Designing a minibinder against Porphyromonas adenosylhomocysteine nucleosidase

This site on Porphyromonas adenosylhomocysteine nucleosidase poses a mixed chemical problem. Its helices set oily side chains among charged ones, and its strands expose backbone groups that can hydrogen-bond. A binder has to cover the nonpolar surface while replacing the water it strips from polar groups.

Target sequence: MFPSIVLLCAMSKERMAIHSAIEALAPAVKLVERTLVEEKPFASYRYTLRIEGHQTEWTFHLLETGIGKVHAALATQLAIVRYQPQLLVNVGVSGGLYAGAQVGDLCLSTAYRYHDVWCGEGNERGQVQGMPAQYSADATAMATVAKQLRIPLHEGLLLCGDTFIPEADHLRAFAQQYPDLVAVDMESAAIAQTAYLYHTPLVSLRIVSDTPLTSQDHSKQYASFWQQRASALAPFADAMRIICTLAGSL

Starting minibinder, 65 residues: DINLQNITDEELDELFEDYVLTEDSGKKDPKTGLTDREEDYKLFKQLIQRARDAGYVSPDFLYYY

In silico complex, binder last:
Amino acid sequence: MFPSIVLLCAMSKERMAIHSAIEALAPAVKLVERTLVEEKPFASYRYTLRIEGHQTEWTFHLLETGIGKVHAALATQLAIVRYQPQLLVNVGVSGGLYAGAQVGDLCLSTAYRYHDVWCGEGNERGQVQGMPAQYSADATAMATVAKQLRIPLHEGLLLCGDTFIPEADHLRAFAQQYPDLVAVDMESAAIAQTAYLYHTPLVSLRIVSDTPLTSQDHSKQYASFWQQRASALAPFADAMRIICTLAGSL
Amino acid sequence: DINLQNITDEELDELFEDYVLTEDSGKKDPKTGLTDREEDYKLFKQLIQRARDAGYVSPDFLYYY
Repeated sequence: MFPSIVLLCAMSKERMAIHSAIEALAPAVKLVERTLVEEKPFASYRYTLRIEGHQTEWTFHLLETGIGKVHAALATQLAIVRYQPQLLVNVGVSGGLYAGAQVGDLCLSTAYRYHDVWCGEGNERGQVQGMPAQYSADATAMATVAKQLRIPLHEGLLLCGDTFIPEADHLRAFAQQYPDLVAVDMESAAIAQTAYLYHTPLVSLRIVSDTPLTSQDHSKQYASFWQQRASALAPFADAMRIICTLAGSL
Repeated sequence: DINLQNITDEELDELFEDYVLTEDSGKKDPKTGLTDREEDYKLFKQLIQRARDAGYVSPDFLYYY
């Protein structure tokens, strides 16, 4: 169990979806207090929840990192130093890059790699010189989720780079190169590299907002995902249930 | 339709209403005195101002933000 958690999301819409998902979990999960504790350089909130059947309240922090590796690394380092979490949980949306992916699916990271790093001869593609070629999700966190799971999860690799990649052929090539790939984003491996340096456990939850490998227009899927508020909030509520379980509060 | 460099207060409010997911609970943050939605609007205005300063004209980037 990890009673001290910090949540990280990249986008304001993700932060708002997390908040709305918490409210939608009432009355089983009651929002007692939400406090904006910092506005700059990264919006940081302290949340206090009361879980039905528990005698104590649970407090955690939620930070909005901004998009890309630099934002993600800076916010993660700040979160670690400021709040000393036992577990970092990265929550966000992404295109699903595995066979049978459906909008609303929930993905759990097993590993993290960059796709846009090359440090020259003697290093692997994706490897920052002197670092592991791939970072791992926390095994204890993953085992906890697997044992208590009533919510289906698609486990696998997250690829990360500082490029938005809309082209289905490029994404398909990643899926061929990495059979365990579940999603591509712009933050995950930077969070993982920072967590590695600080020896802080990490797990990531990605909600599938579009299916680039099968859809004729996955950009429209992405837009529709956010426009249909109830459909967008359901997988975020499931993610929050998982996070409460990790904290030992659910 | 909306030009961020010339955005009116009414257009900003409309843009926020299309963007926001946060419902108004009426509950106030003890530090700020603001509701959750009012805090989100404050942060949203800062985001829009940063975008204007960076030279954005169209609000289309918000659909990926």

All structures here are generated by a model, and every effect on binding is predicted from them rather than measured. Each mutant is made from, and compared with, the working design, meaning the best one so far.

What does L62->A do in a loop near the binder's C-terminus?

Prediction: The mutant is less likely to bind, by the model. L62 only grazes target K13, yet with alanine the binder has no reliable placement. So slight a contact does not explain the loss. Leucine stays.

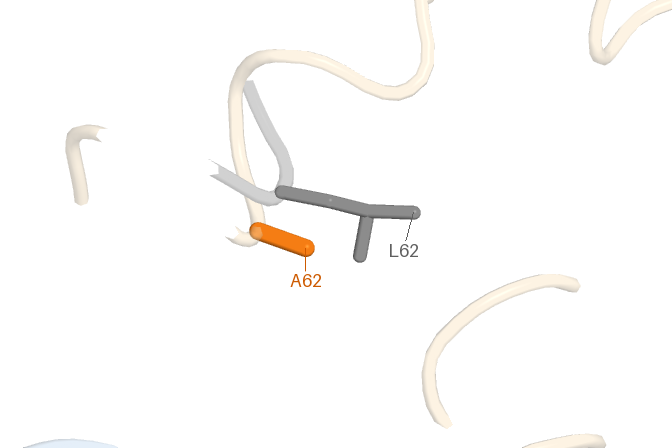
L62->A has no target residue near enough to draw; close-ups show the old side chain in gray, the new in orange and target residues in blue. The close-ups each come from a single predicted structure, whose polar contacts are dashed; the description keeps to bonds found in a majority of the models.

How does Y19->F, in the binder's first helix, fare?

Prediction: It is a predicted gain and enters the working design. Either ring lies against target S12, K13 and M16. Elsewhere, binder Y63 gains a hydrogen bond to target S219, and binder Y65 meets target S12. This spot may suit a ring with no hydroxyl to pull out of water.

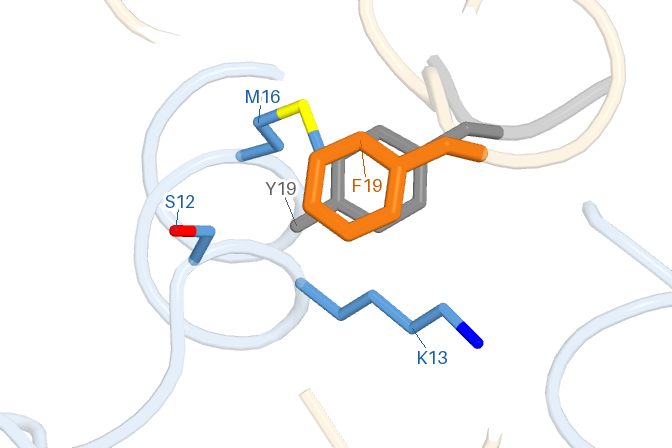
Y19->F is shown with target S12, K13 and M16.

What follows from Y65->M at the binder's C-terminus?

Prediction: The model rates binding less likely, so tyrosine remains. Y65 rests on target S12 and I67 and makes backbone hydrogen bonds with target S12 and K13. Methionine keeps only the bond to S12, and binder Y63 releases target S219. In this setting, the ring may help position the tail.

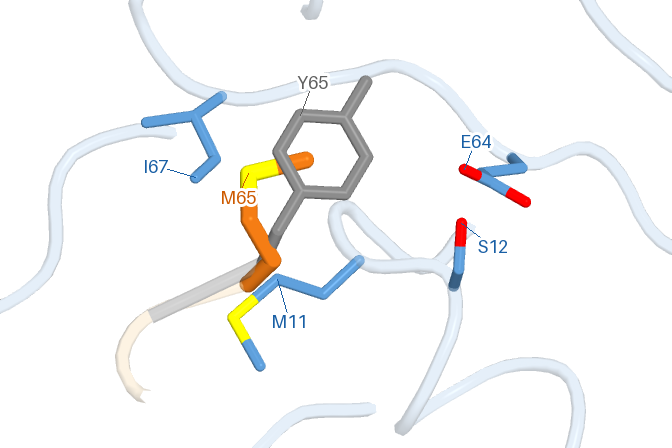
Y65->M is shown with target M11, S12, E64 and I67.

What happens when F19->V, V20->M and L21->Y come together, where the binder's first helix runs into a loop?

Prediction: A large predicted loss results, and none is kept. All three original residues touch target M16, with L21 also reaching target K13, A17 and W226. The mutant cannot be placed with confidence. A close nonpolar fit is probably disrupted, though no single substitution can be blamed.

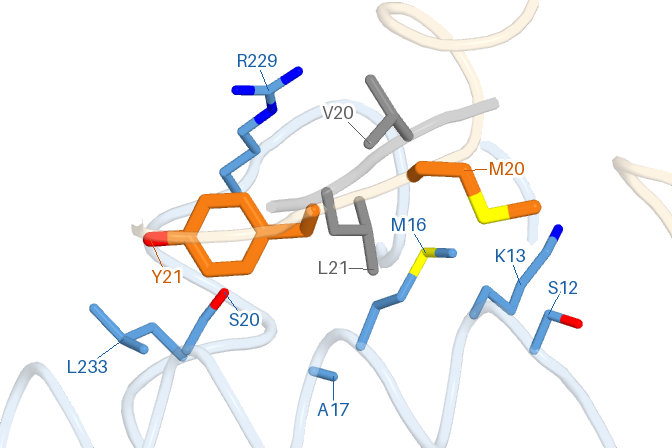
L21->Y and V20->M are shown with target S12, K13, M16, A17, S20, R229 and L233.

How does T22->V affect that binder loop?

Prediction: This is a predicted loss, and threonine stays. T22 lightly brushes target M16, H19, S20 and R229, while the valine mutant finds no convincing bound position. The side chains are similar in size, so the hydroxyl may matter, but the contacts do not show how.

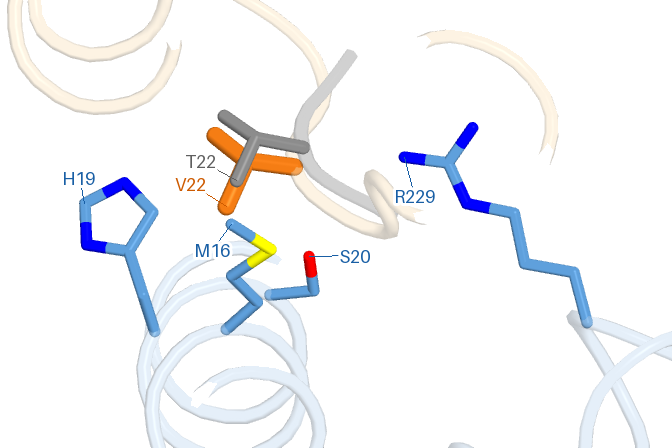
T22->V is shown with target M16, H19, S20 and R229.

What comes of combining V20->T, L47->K and Y65->M?

Prediction: The mutant is more likely to bind, by the model, and all three carry forward. In the binder's second helix, L47 has no lasting target contact, whereas lysine forms a salt bridge with target E64 and a hydrogen bond to target S12. Binder residue 20 eases away from target M16, and residue 65 moves from target S12, K13 and I67 to the nonpolar F164 and M186. The new charge pair is a plausible contributor but is not tested alone. Since Y65->M loses by itself, its companions apparently offset or alter its effect.

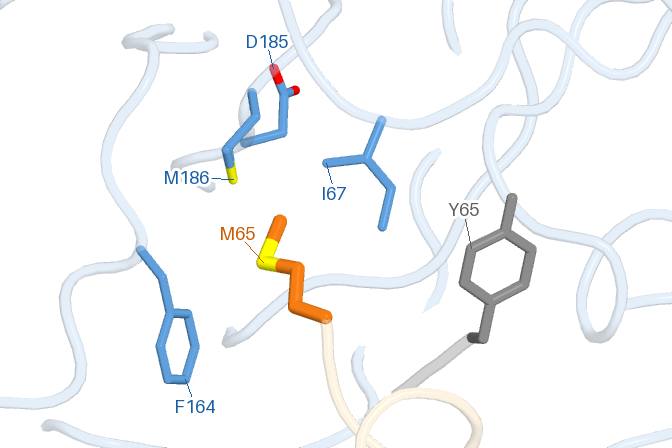
Y65->M is shown with target I67, F164, D185 and M186, with the old binder laid onto the new pose.

What does D40->E do in the binder's second helix?

Prediction: Binding becomes less likely in the model, so aspartate is retained. Both acids pair with target R15 and R34 and touch target M16. However, binder F19, L21 and K27 lose hydrogen bonds to target K13, S20 and V32, respectively. The extra methylene may preserve the salt bridges only by shifting the binder.

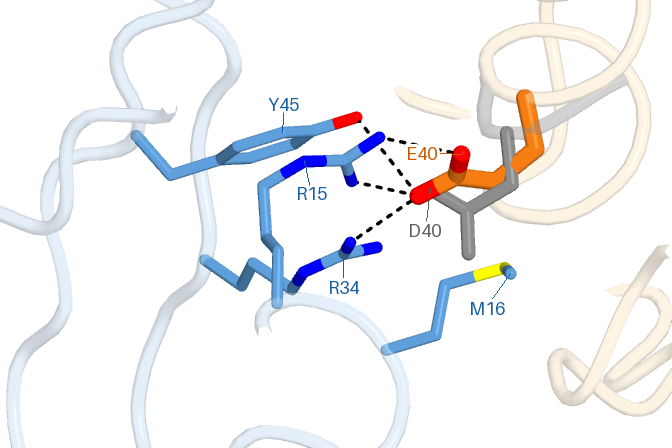
D40->E is shown with target R15, M16, R34 and Y45.

What about D1->M at the binder's N-terminus?

Prediction: Predicted binding is essentially unchanged. Neither residue stays in touch with the target, which probably explains the indifference. The working design keeps D1.

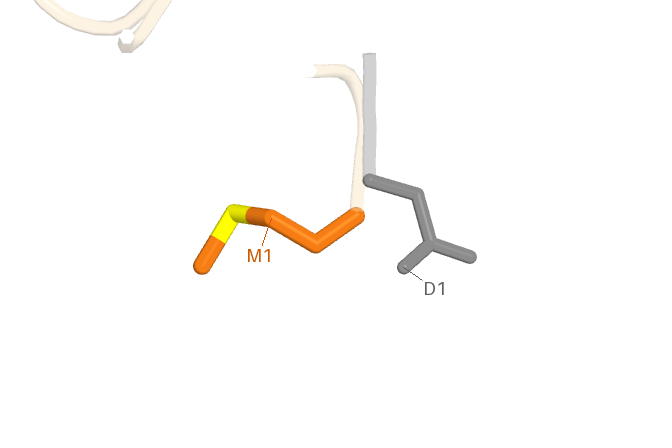
D1->M is shown with no target residue close enough to draw.

How does the binder fare with K27->T, D29->L and E39->R together?

Prediction: It is far less likely to bind, by the model, and all three are dropped. Binder loop residues K27 and D29 originally hydrogen-bond to the target's strand backbone at L31, V32 and L36, while binder E39 pairs with target R34. No dependable complex emerges for the mutant. Lost hydrogen bonds and repulsion between arginines could both contribute, but their shares cannot be separated.

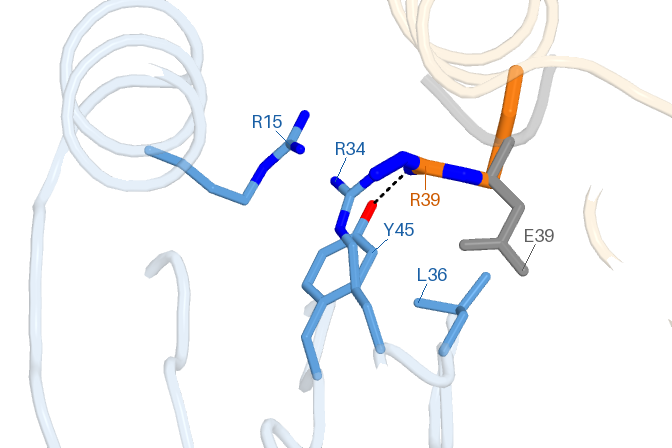
Binder E39->R is shown with target R15, R34, L36 and Y45.

What is the effect of T20->M, just after the binder's first helix?

Prediction: The result is a predicted loss, so T20 stays. Threonine skims target M16, whereas methionine gains a backbone hydrogen bond to target R229. Meanwhile, binder F19 loses its contact with target S12 and its bond to target K13, and binder L21 leaves target M16. The longer side chain seems to unsettle its neighbors.

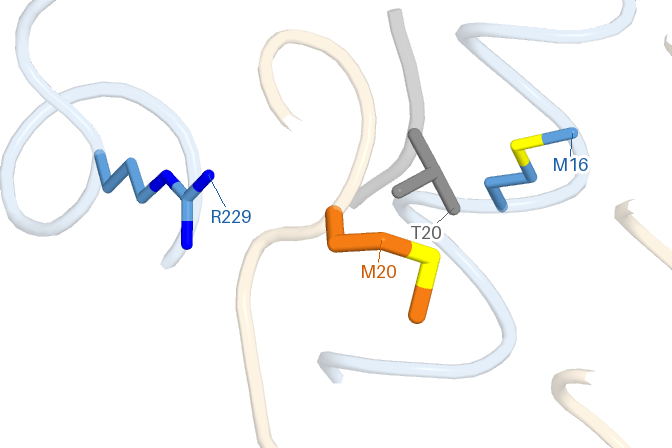
T20->M is shown with target M16 and R229.

What does K31->L do in the binder loop facing the target's strands?

Prediction: It brings a large predicted loss and is discarded. Lysine lies along target T35 and hydrogen-bonds to the backbone of target V37. Leucine only grazes target E33, T35 and R46, and binder K27 and P30 also lose strand contacts. Lysine's amino group, which leucine lacks, probably helps fasten the loop.

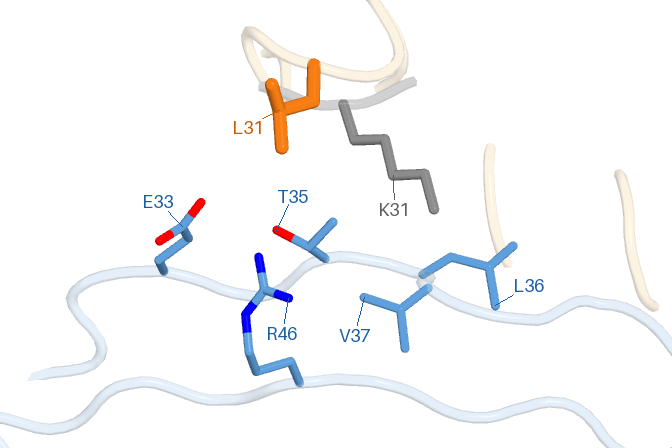
K31->L is shown with target E33, T35, L36, V37 and R46.

How does K27->R fare in the same loop?

Prediction: The mutant is far more likely to bind, by the model, and becomes the working design. Lysine hydrogen-bonds to the backbone of target L31 and V32. Arginine keeps the bond to L31, lies against both residues and adds a salt bridge with target E23. Its broad guanidinium group appears able to serve strand and helix at once.

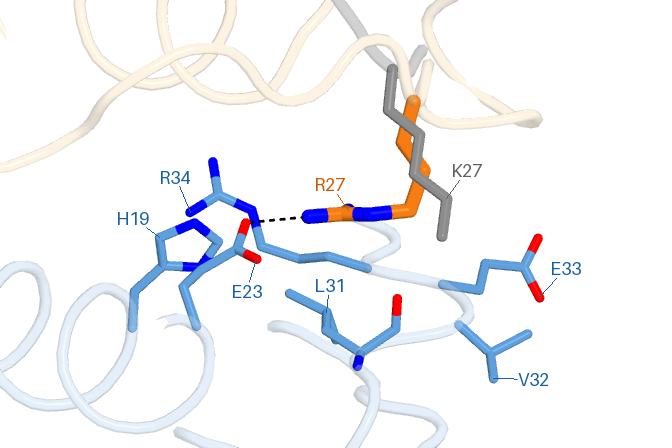
K27->R is shown with target H19, E23, L31, V32, E33 and R34.

What happens with L21->M, where the binder loop meets the target's helices?

Prediction: Binding is about as likely as before, by the model, and leucine stays. Methionine retains leucine's contacts with target M16, A17, S20 and W226 and adds target R229 and L233, but binder M65 leaves target F164. These changes may cancel.

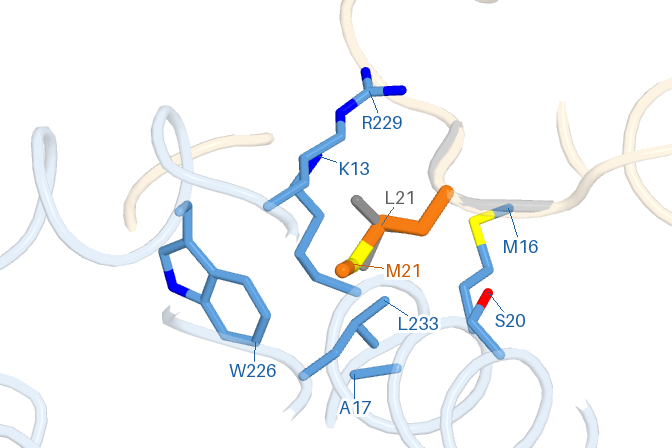
L21->M is shown with target K13, M16, A17, S20, W226, R229 and L233.

What does D36->Q do in the binder's second helix?

Prediction: A predicted loss leaves aspartate in place. D36 sits near the like charge of target E23, but hydrogen-bonds to target H19 and forms a salt bridge with target R34. Glutamine still touches H19 and R34 without making those bonds. They seem to be worth more than relief from the repulsion.

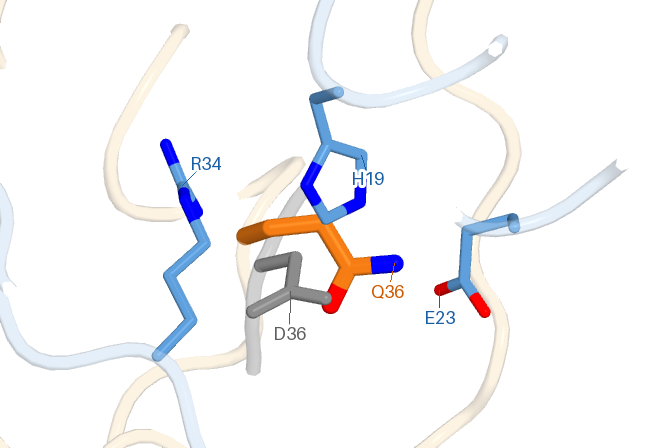
D36->Q is shown with target H19, E23 and R34.

What results from L21->M, R27->K and K42->R together?

Prediction: The model makes binding far less likely, and the working design stands. Binder M21 spreads over more of the target's helices, and R42 preserves lysine's salt bridge with target E39. Binder K27, however, keeps none of arginine's contacts, and binder D29 and P30 lose their hold on the strand. Given the single mutants at 21 and 27, losing R27 is the likeliest cause, although K42->R is never tested alone.

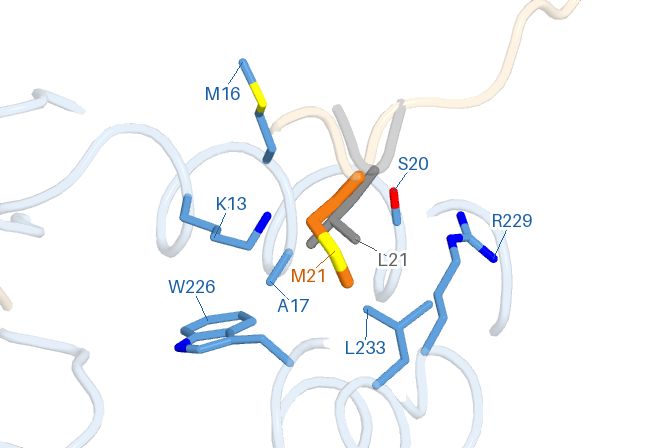
L21->M, from the triple mutant, is shown with target K13, M16, A17, S20, W226, R229 and L233.

The best design overall carries Y19->F, V20->T, K27->R, L47->K and Y65->M. It is far more likely to bind than the start, by the model, and its interface is predicted with confidence.

Final sequence: DINLQNITDEELDELFEDFTLTEDSGRKDPKTGLTDREEDYKLFKQKIQRARDAGYVSPDFLYYM

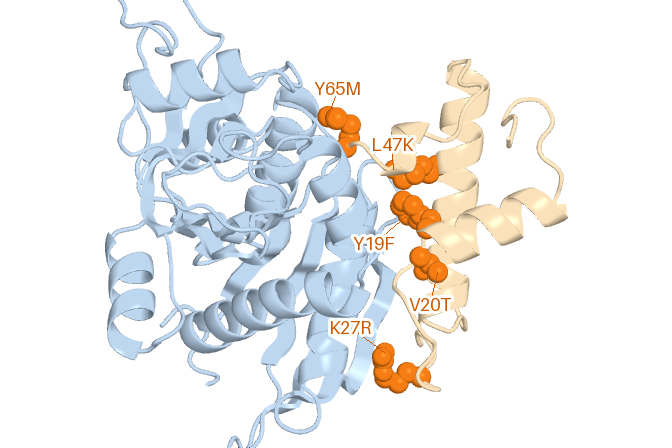
The final complex shows the target in pale blue and the binder in pale orange, with side chains that differ from the start as orange spheres.

Against this target, the predictions favor nonpolar side chains around target M16: phenylalanine at binder position 19 and leucine or methionine at 21. Along the strands, they favor long hydrogen-bond donors, with binder R27 reaching target E23 and L31, and binder K31 reaching target V37. Short acids suit binder positions 36 and 40, beside target R34. The favored design also pairs binder K42 and K47 with target E39 and E64, and sets binder M65 against target I67, F164 and M186, though the separate value of these contacts is unknown.

The predictions disfavor removing the charged groups at binder positions 31 and 36, lengthening the acid at 40, or placing methionine at 20. They also disfavor T22->V and L62->A, so a residue with little target contact is not necessarily free to change.